How does a small protein grip a surface that is both acidic and greasy? Our target, a DUF6879 domain-containing protein from Actinomycetota, sets carboxylates such as D30, E54, E89 and E140 among aromatic rings such as Y55, W58 and W141. A binder has to cover the rings without stranding the charges. All structures and binding effects here are computed estimates, and none has been tested experimentally.

Here is the target: MTQSVPDFAALLRSAEHSACHLEMRDSYMDDPVFADWRAGKPVDRPEAYQLPHEYQEWASLVRETVARGVVMRRARIVSEPVTDYIRWEHAITERHNVALGERVRWLPRRLASDLALPGNDLWLIDERRVLFHWFTGDGEWAGHEFNEDPATVKMVTTAFEAVWDRGIPHSEYVT

And here is the starting minibinder, with 68 residues: MKKPKEQLSRFGFQAYKYGDFLIFINKPEKNYVVWDKKTGEYLTYDFNVDDPDSLDKVLDALDEYAAQ

Backbone model:
């Protein structure tokens, strides 16, 4: 059964207090900026590289969200040595997350052995609503699930905070 | 008839995968920006995204482009 893509911008605009993202894969969908980075282009330098329009739409959405007082946190669990995908994401995180107002932490997977984690990547909005994203083994988006069940929300919240507390701030994490 | 696969951009915005093309919706300009994964090039198609037939027009244009 094919699912329609969720309206992510509307979800983020609905947040009143917090929006938390837990990322647990070592690679995701193809991206033109990733391709340019692998080709040696200076994608992290604004004076030398013009970002595609969806990066500018992302920037606008995040700035608006943070300006409303919403705390945005992103936790990334990664396997070391990191993949090229993660190395690229690390290289652009200052430009495309931290500078926009997101707080970002990284957790090497070897330090997560004793954490009880959800099975899928997710957004947690206001500690009340979860958007899970499903991915194929190759990193292609495969669907989603909204969940407001209190037990699920509690499990996700506990897991996110455990990852966050153990995570390394972006300014201190080296790939 | 080949259908595009609905997909997400890296930011979770709506996109479509069509063969070696990744089709993005450019909301400010109300057009489509397409990345050709095979060549690394960007293509812009000025079909108004508010037109219900606009995506089909993009697919037709991409079929024509790919045939060259």
């Amino acid at each position: 059964m094919t699912q329609s893509v969720p309206d992510f911008a509307a979800l983020l605009r609905s947040a009143e207090h917090s929006a938390c993202h837990l990322e647990m894969r070592d690679s995701y969908m193809d991206d033109p900026v990733f391709a340019d980075w692998r080709a040696g282009k200076p994608v992290d330098r604004p004076e030398a590289y013009q970002l595609p329009h969806e990066y500018q739409e992302w920037a606008s959405l995040v700035r608006e969200t943070v300006a409303r007082g919403v705390v945005m946190r992103r936790a990334r669990i990664v396997s070391e040595p990191v993949t090229d995908y993660i190395r690229w994401e690390h290289a652009i995180t200052e430009r495309h997350n931290v500078a926009l107002g997101e707080r970002v932490r990284w957790l090497p997977r070897r330090l997560a052995s004793d954490l009880a984690l959800p099975g899928n990547d997710l957004w947690l909005i206001d500690e009340r609503r979860v958007l899970f994203h499903w991915f194929t083994g190759d990193g292609e988006w495969a669907g989603h699930e909204f969940n407001e069940d209190p037990a699920t929300v509690k499990m996700v919240t506990t897991a996110f905070e455990a990852v966050w507390d153990r995570g390394i701030p972006h300014s201190e994490y080296v790939t | 008839m080949k259908k595009p696969k609905e997909q997400l951009s890296r930011f979770g915005f709506q996109a479509y995968k069509y063969g070696d093309f990744l089709i993005f919706i450019n909301k400010p300009e109300k057009n489509y920006v397409v990345w050709d994964k095979k060549t690394g090039e960007y293509l812009t198609y000025d079909f108004n995204v508010d037109d219900p037939d606009s995506l089909d027009k993009v697919l037709d244009a991409l079929d024509e482009y790919a045939a060259q």

The binder presents a row of strands and their connecting loops. We compare each mutant with the best design so far, the template. Swapped residues always belong to the binder, and the partners they touch belong to the target.

We begin with Q14E and K37A. Q14 rests on V5, and K37 forms a salt bridge with D30. Predicted binding is much weaker, and the model cannot place the binder reliably. Removing a positive charge and adding a negative one probably suits this acidic site poorly.

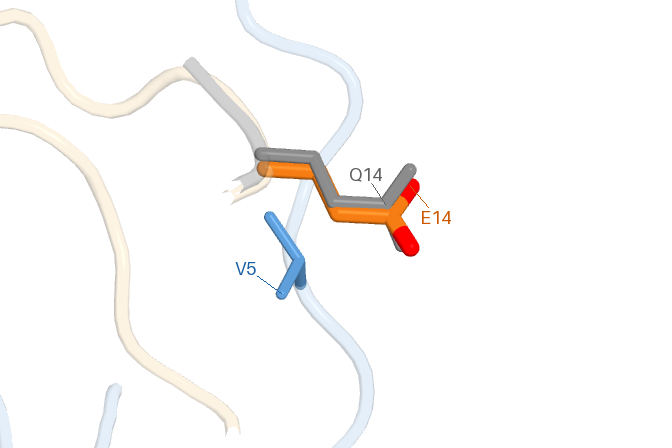
Q14E beside target V5, with the old side chain in gray, the new one in orange and target residues in blue. In every panel, a dashed line is a polar contact in that particular model; the discussion ignores those that don't recur across predictions.

Next come Q7V and W35R. Q7 hydrogen-bonds to E140 and the backbone of W141, while W35 lies against D31, P32 and A35. This pair is expected to hurt badly, again leaving no trustworthy pose. Valine cannot make those hydrogen bonds and arginine lacks tryptophan's broad ring, so either could be responsible.

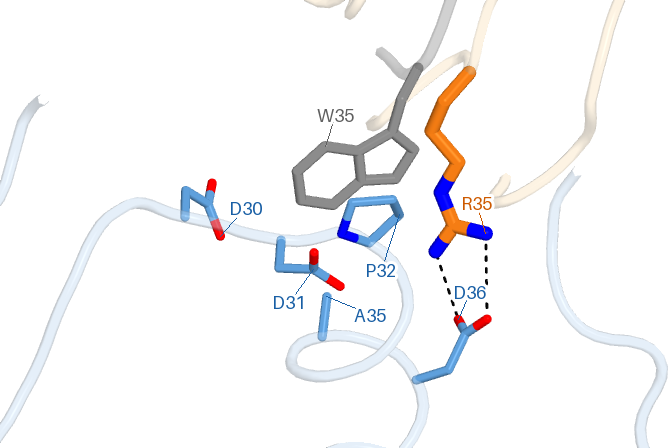
W35R with target D30, D31, P32, A35 and D36.

Now take E6V and L8I. E6 touches S4 and V5, and L8 sits against V5, H133 and W141. The mutant is predicted to boost binding and becomes the template. V6 only grazes the target, while I8 keeps V5 and W141 and trades H133 for M29. Binder R10 also gains a salt bridge to D31. The branched isoleucine may fit this greasy patch better, though neither swap is tested alone.

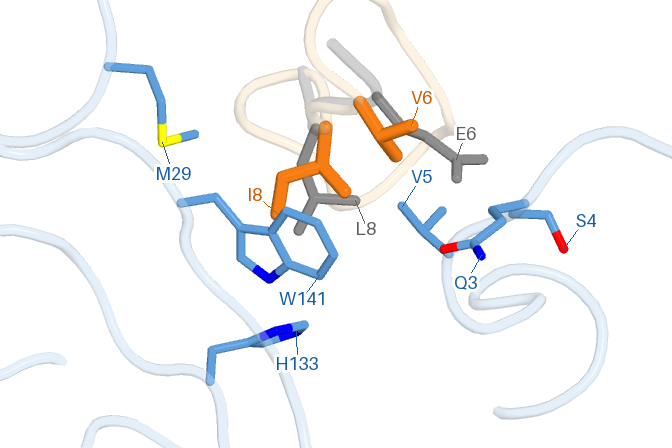
L8I and E6V with target Q3, S4, V5, M29, H133 and W141.

Consider F11Y with K37V. F11 nestles among E54, Y55, W58 and H96, and K37 still pairs with D30. Predicted binding is weaker. Y11 hydrogen-bonds to H96 but leaves E54, V37 hardly reaches D30, and binder R10 loses its bridge to D31. The new hydrogen bond apparently cannot repay these losses.

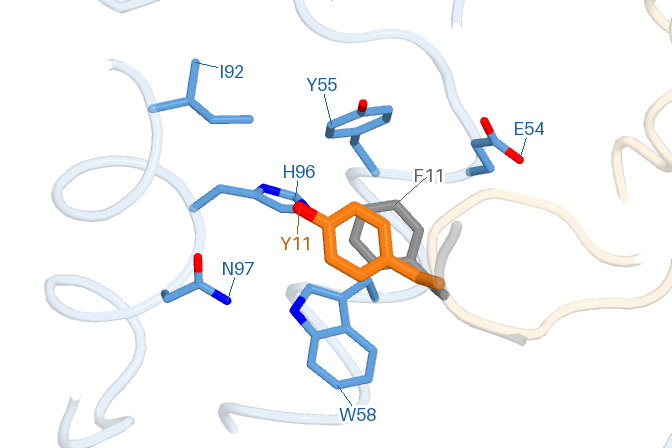
F11Y with target E54, Y55, W58, I92, H96 and N97.

A15S changes a strand residue that has no lasting contact with the target. It is expected to help, so we carry it forward. S15 makes no steady contact either, but binder S9 now hydrogen-bonds to E54 and binder L22 reaches D30, while the R10 bridge to D31 disappears. The effect seems indirect, perhaps a small shift in how the strands sit.

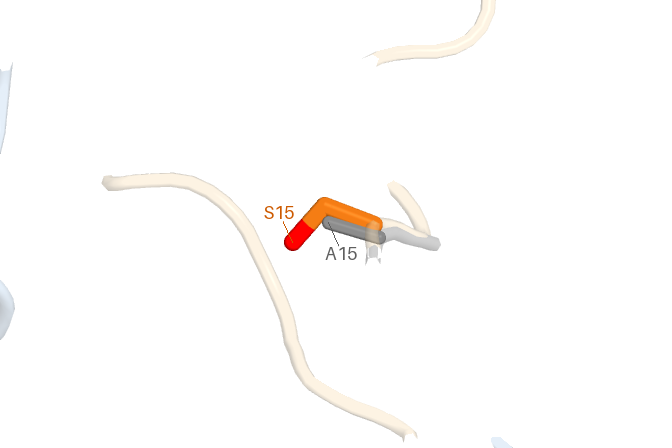
A15S, with no target residue near enough to draw.

Then we combine S9K and W35R, replacing the serine bonded to E54 and the tryptophan covering D31, P32 and A35. This is predicted to be very harmful, and no dependable pose emerges. Evidently, adding positive charge is not enough on an acidic surface. W35R has now appeared in two such pairs, which casts suspicion on it without isolating it.

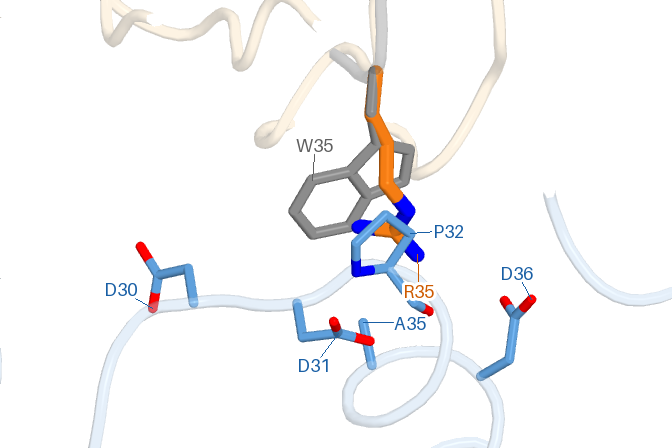
W35R, with the mutant laid onto the earlier design's pose, near target D30, D31, P32, A35 and D36.

F24D alters a ring that leans on P32. The swap is predicted to diminish binding. The aspartate touches H53 instead and lies close to E54, so we likely pay twice, through lost nonpolar packing and through repulsion between carboxylates.

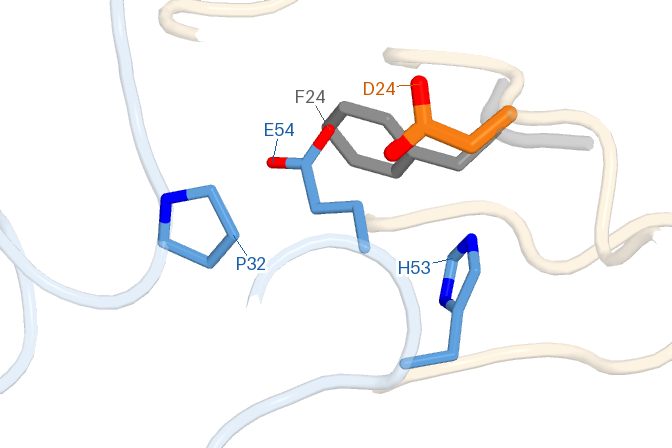
F24D with target P32, H53 and E54.

Now for V6E and V33T. V6 brushes T2, V5 and W141, and V33 rests on H53. Predicted binding is stronger, and this mutant becomes the template. The restored E6 touches the target only lightly, T33 has no steady partner, and binder I25 loses its backbone hydrogen bond to H53. These contacts do not explain the gain.

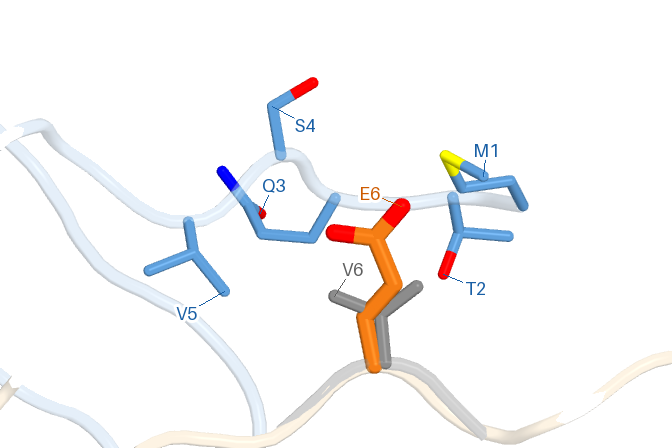
V6E beside target M1, T2, Q3, S4 and V5.

Q7Y and F11R replace the glutamine bonded to the W141 backbone and the ring among E54, Y55 and W58. Together they are expected to hurt. Y7 keeps the backbone bond and adds one to E140, and R11 bridges to E89 and bonds to H96. However, position 11 no longer touches W58, and binder R10 leaves W88. Aromatic packing may be worth more here than extra polar links.

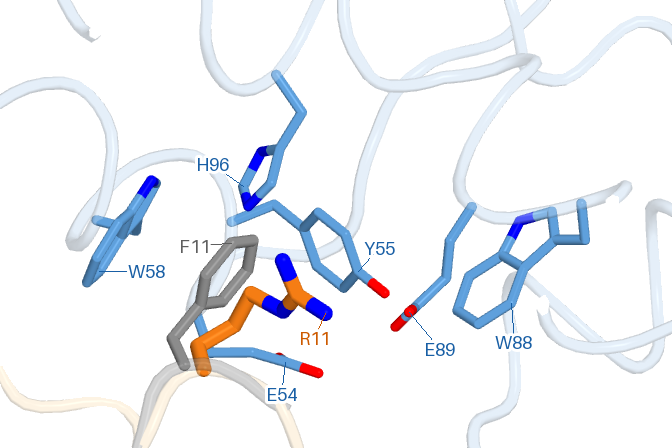
F11R with target E54, Y55, W58, W88, E89 and H96.

P28L changes a loop proline that touches E57. It is predicted to be harmless but no improvement, so the template stays. Leucine reaches both Q56 and E57, and binder K27 joins in at E57. Extra contact at this polar edge seems to buy little.

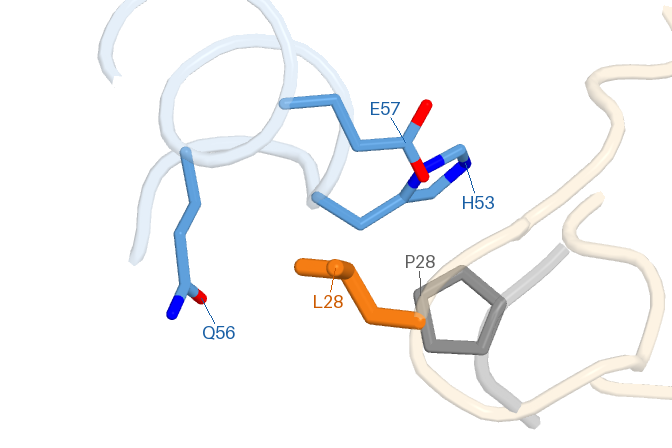
P28L with target H53, Q56 and E57.

With Q7V and S9Y, we change two hydrogen-bonding residues, partners of the W141 backbone and of E54. Predicted binding is weaker. V7 makes only glancing contact, and Y9 lies on a different patch, made of V5, P6, F8, H133 and W141. Binder I8 also loses M29. The strand appears to have been reseated, at the cost of both bonds.

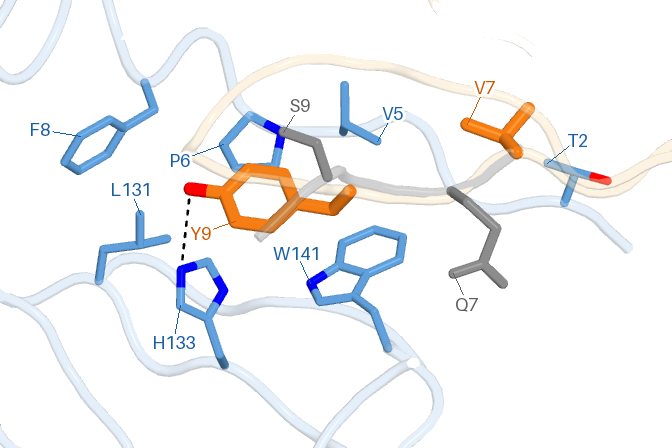
S9Y and Q7V, with the old binder laid onto the new pose, near target T2, V5, P6, F8, L131, H133 and W141.

Pair Q7V with Q14F instead, and we alter the glutamines at W141 and V5. This is predicted to diminish binding sharply. F14 still lies on V5, but V7 cannot bond to W141, and the binder's I8, S9 and R10 lose M29, E54 and W88, respectively. The disturbance seems to spread along the first strand.

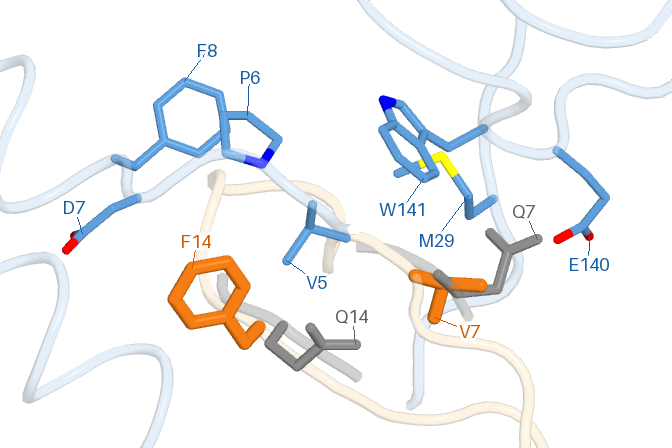
Q7V and Q14F with target V5, P6, D7, F8, M29, E140 and W141.

Q14T and N26S shorten two polar side chains, which touch V5 and H53. The combination is predicted to be harmful. Both replacements keep their partners, so the contacts offer no clear reason.

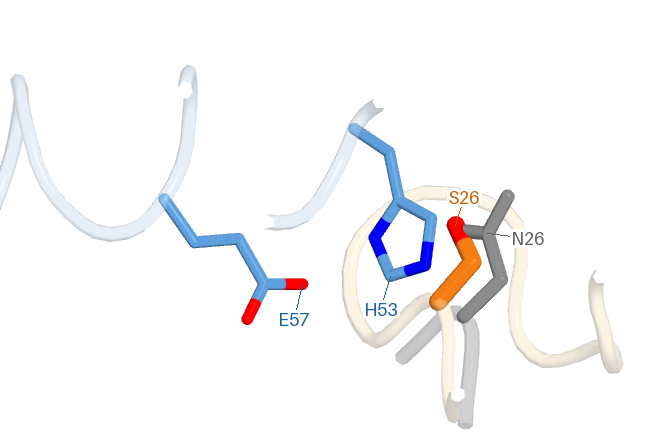
N26S with target H53 and E57.

S9H on its own replaces the serine that hydrogen-bonds to E54. We expect it to hurt. Histidine touches E54 without forming that bond, and binder F13 slips off E54. A small hydroxyl probably fits here in a way that a ring cannot.

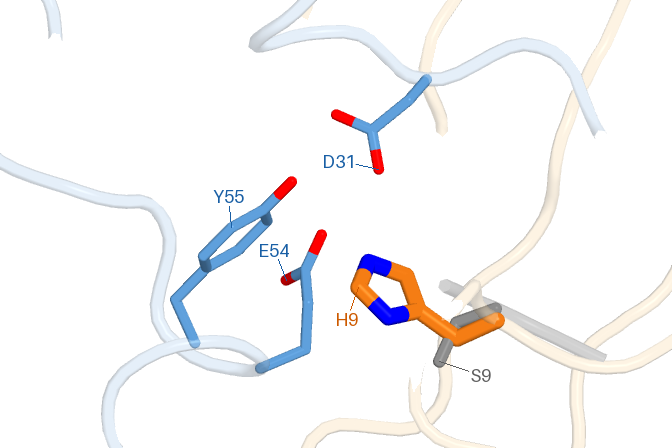
S9H with target D31, E54 and Y55.

Q7E puts a charge on the residue bonded to the W141 backbone. Predicted binding is essentially unchanged, and we keep the template. E7 settles against M29, while binder K5 takes up a hydrogen bond to the W141 backbone. That handover may explain why the swap is tolerated.

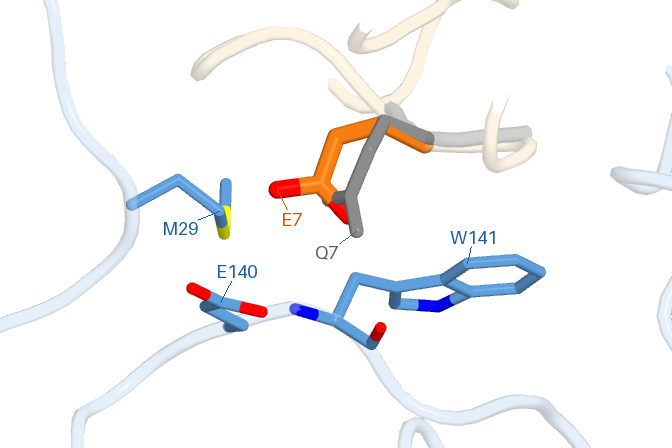
Q7E with target M29, E140 and W141.

Q14Y and Y42L change the residues resting on V5 and P32. Predicted binding is far weaker. Each new side chain keeps its partner, so the contacts leave the drop unexplained. Crowding at 14 or a smaller covering surface at 42 could contribute.

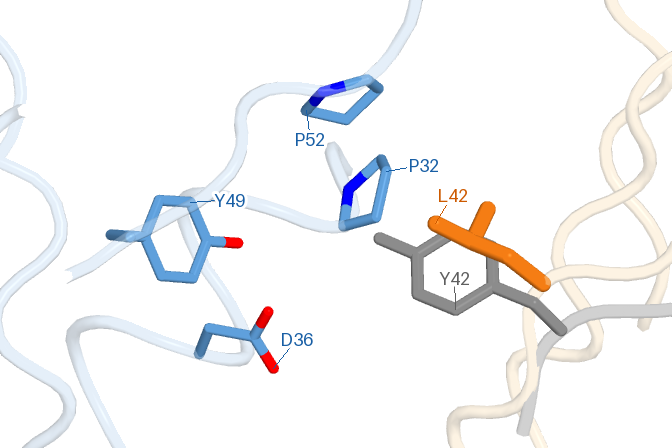
Y42L with target P32, D36, Y49 and P52.

The best design overall is therefore the template reached with V6E and V33T. It differs from the start by L8I, A15S and V33T, and its predicted binding is much stronger, with a confidently modeled interface.

Its sequence is: MKKPKEQISRFGFQSYKYGDFLIFINKPEKNYTVWDKKTGEYLTYDFNVDDPDSLDKVLDALDEYAAQ

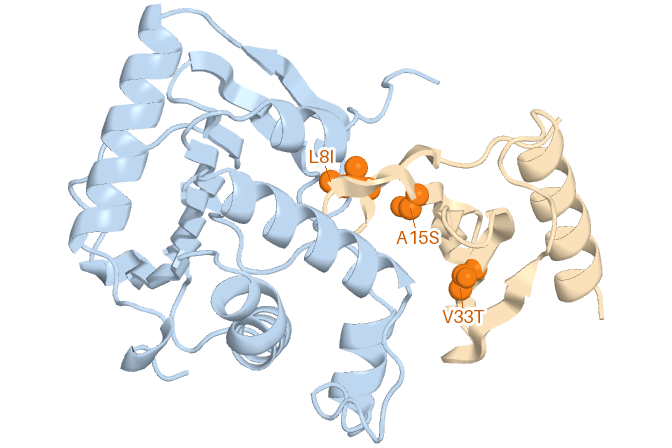
The final complex, with the target in pale blue, the binder in pale orange and the side chains that differ from the start as orange spheres.

So what does this target want? The predictions favor nonpolar cover: I8 on V5, M29 and W141, F11 and F13 around W58, and F24, W35 and Y42 around P32. They favor well-placed polar partners too: a small hydroxyl at 9 for E54, a hydrogen bond to the W141 backbone from Q7 or a neighbor, and the positive R10, K17 and K37 facing E89, E140 and D30. Serine at 15 and, less certainly, threonine at 33 are favored without steady target contact, while position 28 tolerates leucine.

The clearest things to avoid are an acid at 24, next to E54, and a bulky ring at 9. The predictions also argue for keeping Q14 and for avoiding valine at 7, arginine at 11 or 35, and the loss of K37, though those warnings rest on paired swaps.